# Designing a Minibinder for a 14-3-3 Domain

The target is a 14-3-3 domain-containing protein from Mesangiospermae, the large group that holds most flowering plants.

Target sequence: MVEAMKNVAKLDVELTVEERNLLQVGYKNVIGSRRASWRILSSIEQKEEAKGNEAHVKRINEYRNKVEAELTGICNDIMAVLDGHLIPSATAGESSVFYYKMYVCFF

Starting binder sequence: SEAEARRRFLRGPRRILRSGPDGTEDTIAKFKKKVKKAKDEPRRRRALEAFIEALEKQLEADKKMREAIEDLIDELEEDVEEAENQ

A model of the two together, with the target as the first chain:
Amino acid sequence: MVEAMKNVAKLDVELTVEERNLLQVGYKNVIGSRRASWRILSSIEQKEEAKGNEAHVKRINEYRNKVEAELTGICNDIMAVLDGHLIPSATAGESSVFYYKMYVCFF
Amino acid sequence: SEAEARRRFLRGPRRILRSGPDGTEDTIAKFKKKVKKAKDEPRRRRALEAFIEALEKQLEADKKMREAIEDLIDELEEDVEEAENQ
Repeated sequence: MVEAMKNVAKLDVELTVEERNLLQVGYKNVIGSRRASWRILSSIEQKEEAKGNEAHVKRINEYRNKVEAELTGICNDIMAVLDGHLIPSATAGESSVFYYKMYVCFF
Repeated sequence: SEAEARRRFLRGPRRILRSGPDGTEDTIAKFKKKVKKAKDEPRRRRALEAFIEALEKQLEADKKMREAIEDLIDELEEDVEEAENQ
């Protein structure tokens, strides 16, 4: 997904409201799904740790770390696309506000 | 029991994992129709179509991720049930 988004961004033209909305749907889904999974895994990990289930904690922690690394990588890639292409191509105040809000959501 | 307490605790997480992205497929379908009607920018149309295809593949991968987490949960519950039956 991120590579395809980069190719849309490399058009270096101002995107329509609907096109920006489509990109946002993509970003929100990918990031939101991983954040939700991270929260679930973290919650279960804490519960198992309190019970002393070390084997369960290790297994959950390994998967949570994988999700965390994917989330970090995706966020960094999307910020590079925003900084390098989408924001520089934005001429309308509405476009700039939209991309700035996306940027802040990653932090 | 511990098994019962664990099932209760996991009810919320399982509900979230079984929920798909709401409204995303409808938004994609609307945009696919709109992109197919774009006649005056073939490079732009191709890039947007490729993004839509990549997004659909990503939604399937995200579904597989949620299924893997639910499988992990199932395994943890099985371990507790085995311990209680011994």

Every structure and every effect on binding described here is a computer's prediction, not a laboratory measurement.

## Helix 1 against I40, helix 3 against M1 and R59

The first design takes the starting binder as its working design and makes two edits, I16L/A54S. Binder I16, on helix 1, rests against target I40. Binder A54, on helix 3, touches target M1. For the I16L/A54S variant, the interface with the target is predicted to bind worse, so neither edit is kept. L16 still meets I40, and S54 still touches M1 while adding a hydrogen bond to that residue's backbone. The contacts therefore don't show where the loss comes from. One possibility is that a polar serine is less at ease than alanine beside a greasy methionine.

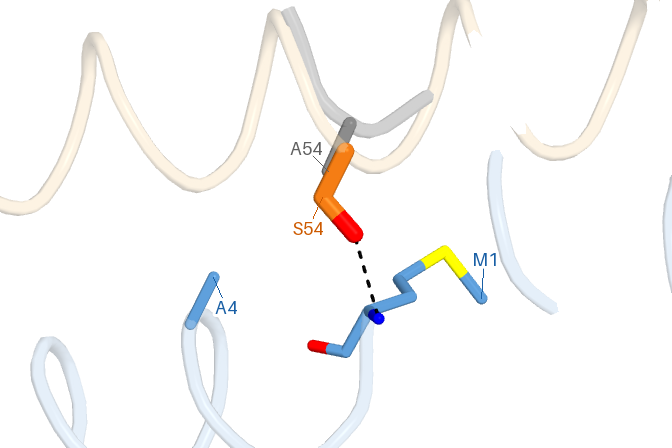
Close-up of A54S near target residues M1 and A4, with the old side chain in gray, the new one in orange and the target's residues in blue. The close-ups each come from a single predicted structure, whose polar contacts are dashed; the description keeps to bonds found in a majority of the models.

The next design tries L72Y/E75Y, both toward the far end of helix 3. In the working design, binder L72 lies against target R59 and I60, and binder E75 forms a salt bridge with R59. If L72Y/E75Y is tested, it should come out far behind the running best, according to the prediction, and the working design is unchanged. Y72 keeps both of its neighbors, but Y75 has only faint contact with target H56 and R59. Tyrosine carries no negative charge to pair with arginine, so the lost salt bridge is a likely part of the cost, though the two edits can't be separated.

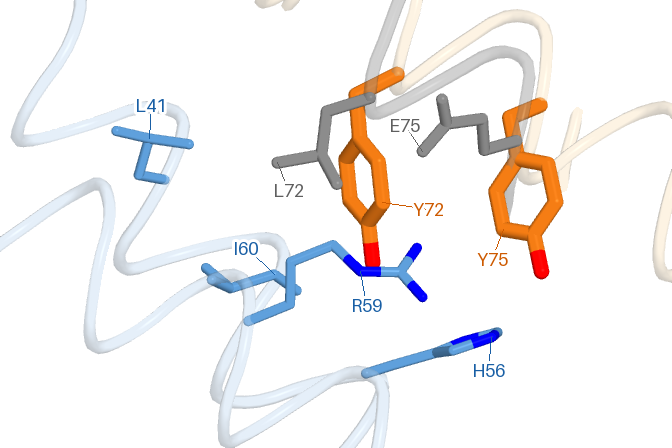
Close-up of L72Y and E75Y near target residues L41, H56, R59 and I60.

## The charged patches around K51 and E19

E2W/R44Y changes two charged positions. Binder E2, at the start of helix 1, pairs with target K51. Binder R44, on helix 3, forms a salt bridge with target E19 and also rests on L11. Here's what E2W/R44Y does to this binder: it is predicted to lower affinity severely, and both edits are dropped. The model can't place either new side chain reliably, so there are no contacts to explain the result. What can be said is that each edit removes a charge that had an opposite partner.

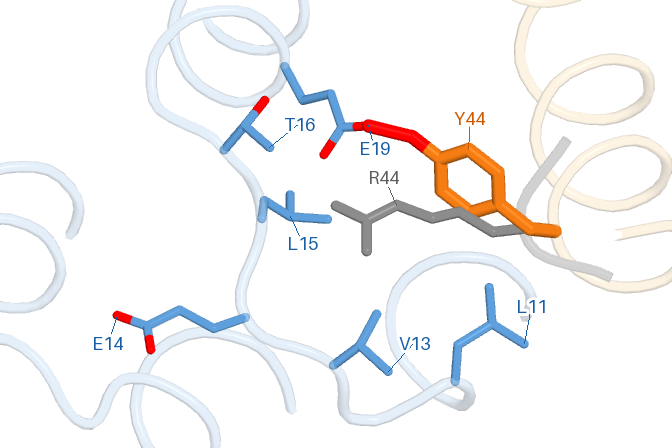
Close-up of R44Y near target residues L11, V13, E14, L15, T16 and E19.

R44Y returns in the next design, this time beside F31Y. Binder F31, on helix 2, sits among target E18, E19 and L22, while R44 again begins with its E19 salt bridge and its contact with L11. So here's the deal with the F31Y/R44Y variant: it is predicted to bind the target about the same, and the working design carries on without it. Y31 keeps only L22, and Y44 moves to E18. Meanwhile the neighboring binder R43 picks up a salt bridge with E19, which may make up for the charge lost at 44. Since R44Y is tolerated here, E2W becomes the likelier source of the previous design's trouble, though not a proven one.

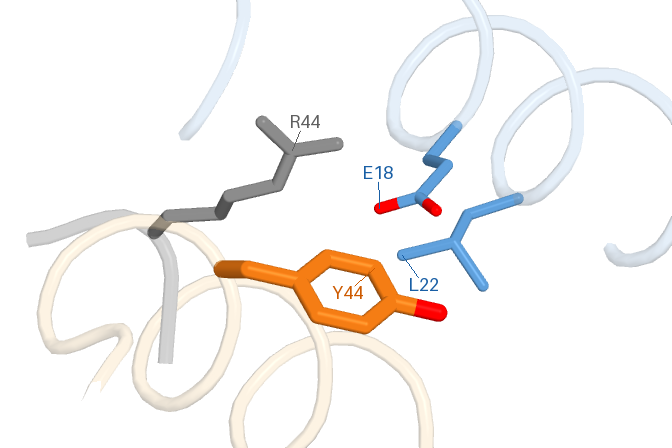
Close-up of R44Y near target residues E18 and L22, with the old binder laid onto the new pose.

R43Q/Q58E edits two more places on helix 3. Binder R43 touches target L11, and binder Q58 touches target V30. Here's the takeaway for R43Q/Q58E: predicted binding holds steady, and the working design keeps its original residues. Q43 stays on L11. E58 leaves V30 for M1 and forms a salt bridge with target R34, as an acid near an arginine can. At the other end of the interface, however, E2 loses its salt bridge with K51. One charge pair gained and another lost may roughly cancel.

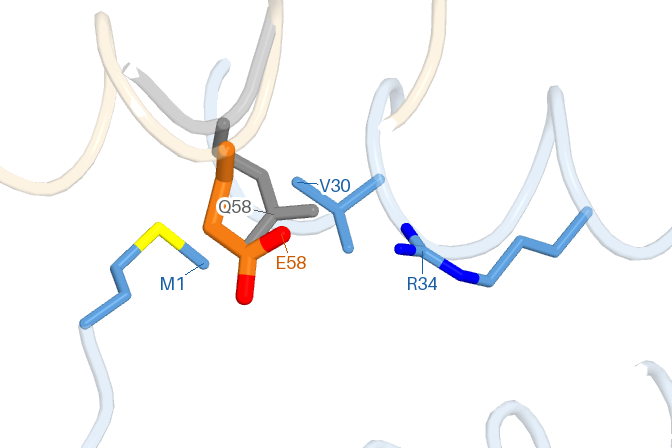
Close-up of Q58E near target residues M1, V30 and R34.

## The hydrophobic seam along helices 1 and 3

A47L/L72D exchanges a small residue for a larger one and a greasy residue for an acid. Binder A47 nestles against target V8, and binder L72 covers R59 and I60. Due to A47L/L72D, the interaction is predicted to be badly undermined, and the edits go no further. Neither new side chain has a dependable position in the model, so the contacts can't say why. A charged aspartate is plainly a poor substitute for leucine beside an isoleucine, but how much of the loss belongs to each edit is unknown.

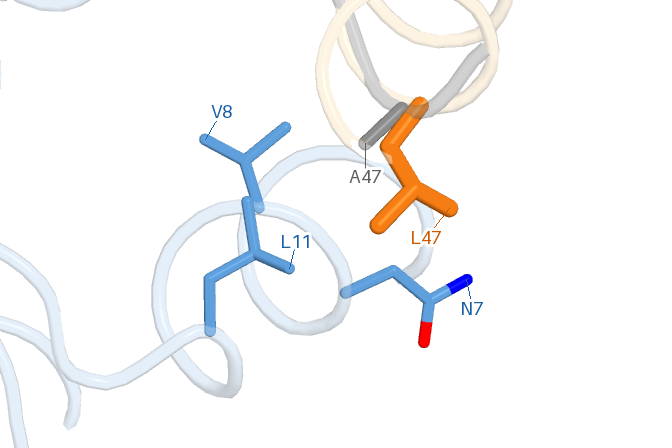
Close-up of A47L near target residues N7, V8 and L11.

E2L/I16L goes back to helix 1, where binder E2 pairs with target K51 and binder I16 rests on I40. For the E2L/I16L variant, the interface with the target is predicted to bind far worse, and the working design stands. L2 finds no lasting partner, and L16 has only a slight touch on I40. Binder F9 also loses its contacts with target S43 and I44. Leucine can't replace a salt bridge to lysine, which probably accounts for some of the damage.

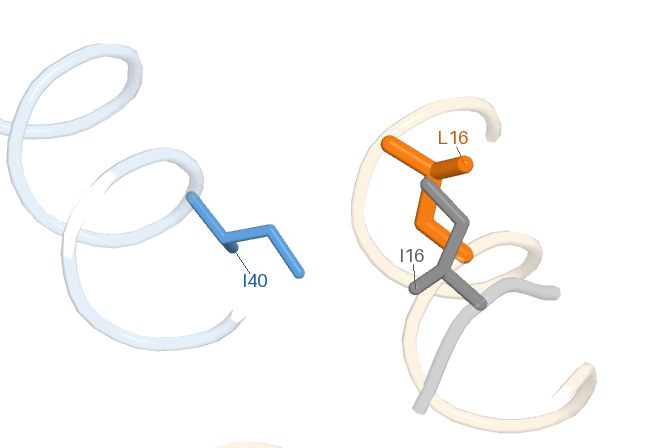
Close-up of I16L near target residue I40.

I73K/L76F works near the end of helix 3. Binder I73 sits on target I44, and binder L76 lies between H56 and I60. If I73K/L76F is tested, it should come out far behind the running best, by the model's estimate, and both edits are set aside. K73 still reaches I44, and F76 gains I44 and E48 while keeping its old neighbors. Yet the whole binder shifts: E2 and R6 lose their salt bridges with K51 and E48, and F9 ends up against target C75 and M79. A larger ring at 76 or a charge at 73 may be what displaces it, and these contacts can't tell which.

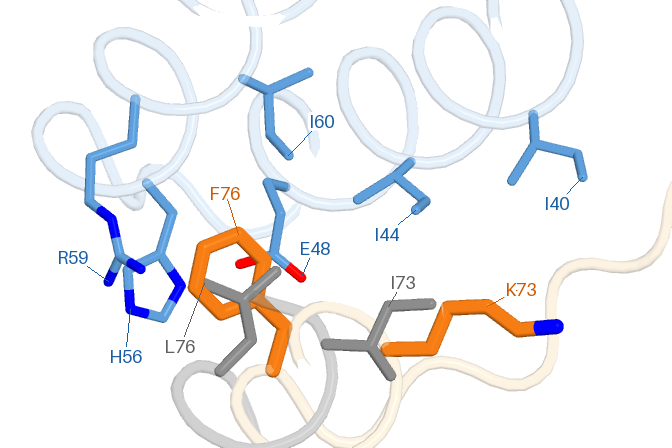
Close-up of L76F and I73K near target residues I40, I44, E48, H56, R59 and I60.

## F9 and its pocket beside K47

F9V/I52M begins with binder F9 on helix 1, which touches target S43, I44 and K47. Its partner, binder I52 on helix 3, meets target L22. Here's what F9V/I52M does to this binder: it is predicted to lower affinity, so the working design keeps F9 and I52. M52 holds on to L22, but V9 reaches only K47. Valine is much smaller than phenylalanine, and the lost coverage is a reasonable suspect.

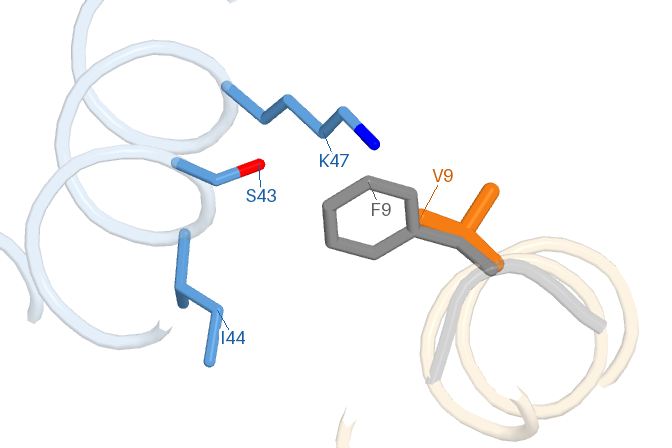
Close-up of F9V near target residues S43, I44 and K47.

E2I/F9Y tests the same pocket with a ring that carries a hydroxyl, and also removes the acid that faces target K51. F9 starts from the same three contacts, S43, I44 and K47. So here's the deal with the E2I/F9Y variant: it is predicted to bind the target worse, and it isn't adopted. Y9 keeps K47 and gains a hydrogen bond to target E48, but loses S43 and I44. I2 has no stable partner. The new hydrogen bond apparently doesn't repay the missing contacts and the lost charge pair.

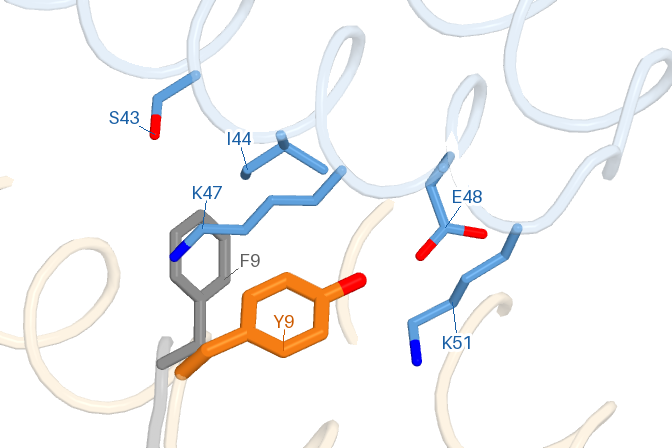
Close-up of F9Y near target residues S43, I44, K47, E48 and K51.

F9H/T24I puts a smaller, more polar ring at position 9. It also edits binder T24 on helix 2, which touches target V25 and N29 and hydrogen-bonds to N29. Here's the takeaway for F9H/T24I: predicted binding deteriorates, and the working design remains as it was. H9 is left with K47 alone. I24 keeps both neighbors but, having no polar group in its side chain, gives up the hydrogen bond. Either change could contribute.

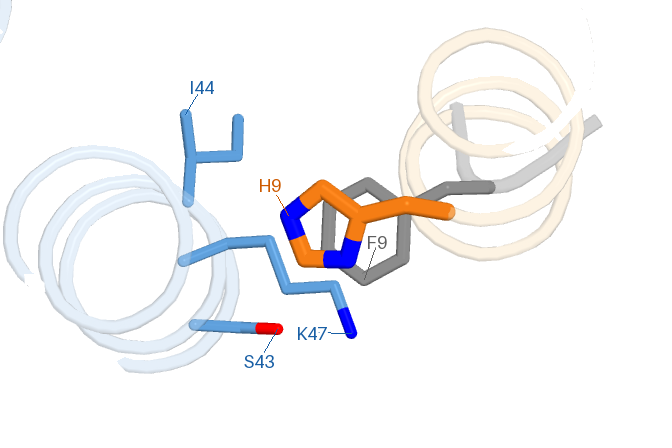
Close-up of F9H near target residues S43, I44 and K47.

## The helix 3 face from N7 to V67

Q58Y/L72W places two large aromatic residues on helix 3. Binder Q58 touches target V30, and L72 covers R59 and I60. Due to Q58Y/L72W, the interaction is predicted to be heavily undermined, and neither edit is carried forward. The model gives no trustworthy position for either ring, so the contacts leave the result unexplained. Excess bulk is one possible cause.

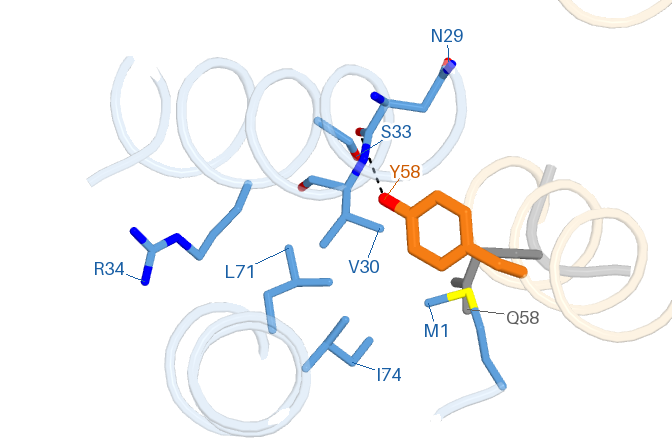
Close-up of Q58Y near target residues M1, N29, V30, S33, R34, L71 and I74.

A50L/Q58H also edits helix 3. Binder A50 has only a light brush with target A4, while Q58 touches V30. For the A50L/Q58H variant, the interface with the target is predicted to bind better, and both edits join the working design. L50 now reaches target N7 and V8, and H58 touches M1 and I74 as well as V30. Added contact from larger side chains is the plain inference, but the two edits arrive together and share the credit.

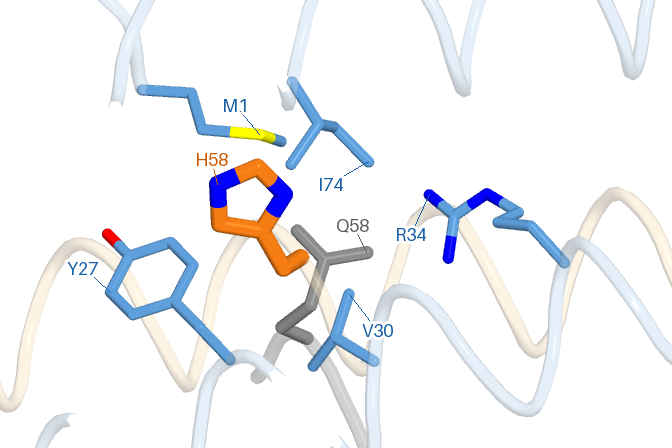
Close-up of Q58H near target residues M1, Y27, V30, R34 and I74.

A61Y/R66Y builds on that new working design. Binder A61 lightly meets target R34, and binder R66 is just as loosely placed near S33 and S37. If A61Y/R66Y is tested, it should come out behind the running best, the model predicts, and the working design keeps A61 and R66. Y61 touches R34 and E70 and hydrogen-bonds to E70, while Y66 settles on S33. These local gains don't explain the loss. Elsewhere, binder P21 gives up N29 and S33, and T27 gives up L22, so extra contact in one place may be paid for in another.

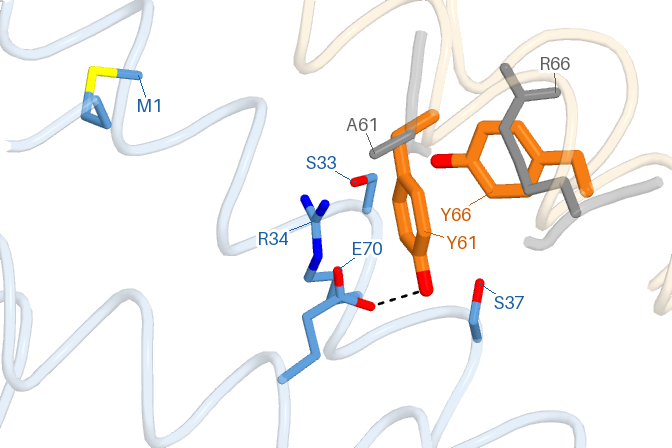
Close-up of A61Y and R66Y near target residues M1, S33, R34, S37 and E70.

K57Y/M65I edits two more helix 3 positions. Binder K57 touches target M1, and binder M65 lies on K66 and V67. Here's what K57Y/M65I does to this binder: it is predicted to leave affinity essentially unchanged, so the edits are not taken up. Y57 has no lasting contact, and I65 moves to R34. Small gains elsewhere, including I69 on target S37, may balance what is lost.

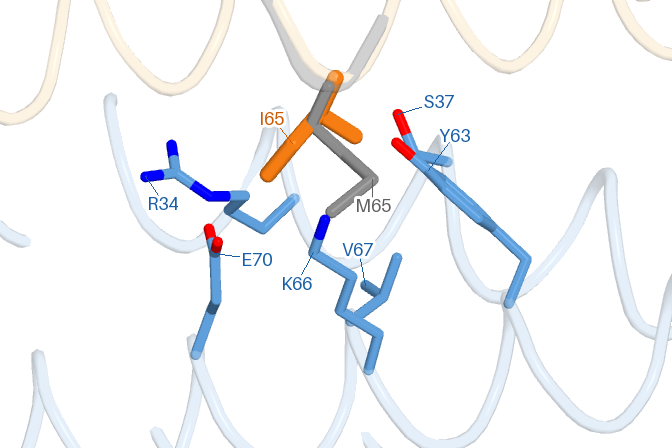
Close-up of M65I near target residues R34, S37, Y63, K66, V67 and E70.

## The first turns of helix 1

R6A/L10H edits helix 1. Binder R6 forms a salt bridge with target E48 but also lies close to K51, which has the same positive charge. Binder L10 rests on I44. So here's the deal with the R6A/L10H variant: it is predicted to bind the target better, and both edits enter the working design. A6 has no steady contact, and H10 stays on I44. Relief from the repulsion between R6 and K51 may outweigh the lost salt bridge, but L10H came along too, so its share is unknown.

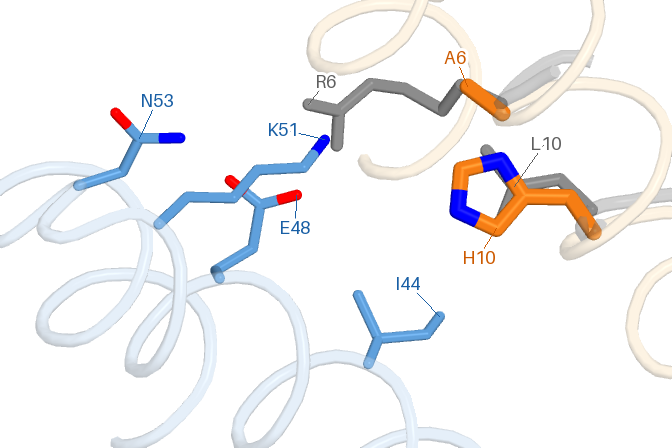
Close-up of R6A and L10H near target residues I44, E48, K51 and N53.

## The best design

The best design overall is this last one, carrying A50L, Q58H, R6A and L10H. It is predicted to bind far better than the starting binder.

Final binder sequence: SEAEAARRFHRGPRRILRSGPDGTEDTIAKFKKKVKKAKDEPRRRRALELFIEALEKHLEADKKMREAIEDLIDELEEDVEEAENQ

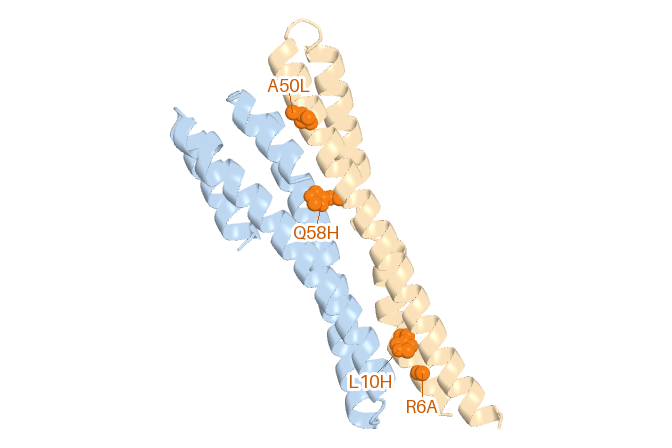
The whole final complex, with the target in pale blue, the binder in pale orange and the side chains that differ from the start as orange spheres.

## What this target wants from a binder

The predictions favor a greasy seam with charged residues at its edges. On helix 1, phenylalanine at 9 looks best: valine, tyrosine and histidine all lose S43 and I44, and all are predicted to be worse, though always beside another edit. Isoleucine at 16 suits I40, since leucine falls behind in both of its pairings. On helix 3, leucine at 72 belongs over R59 and I60. Tyrosine, aspartate and tryptophan there all come with large predicted losses, again in pairs. Leucine at 50, reaching N7 and V8, and histidine at 58, beside M1, V30 and I74, are favored together.

Charges should face their opposites. An acid at 2 suits K51, and every greasy or aromatic replacement there sits in a design predicted to be worse. An acid at 75 suits R59. In the final model, D62 pairs with R34 and K34 with E18, though neither position was varied. Arginine at 44 pairs with E19, but tyrosine can be tolerated there. A positive charge at 6 seems dispensable, perhaps because K51 is so near.

The predictions advise against trimming the ring at 9, putting a charge or a large ring at 72, and counting a new contact as a gain before checking what the rest of the interface gives up.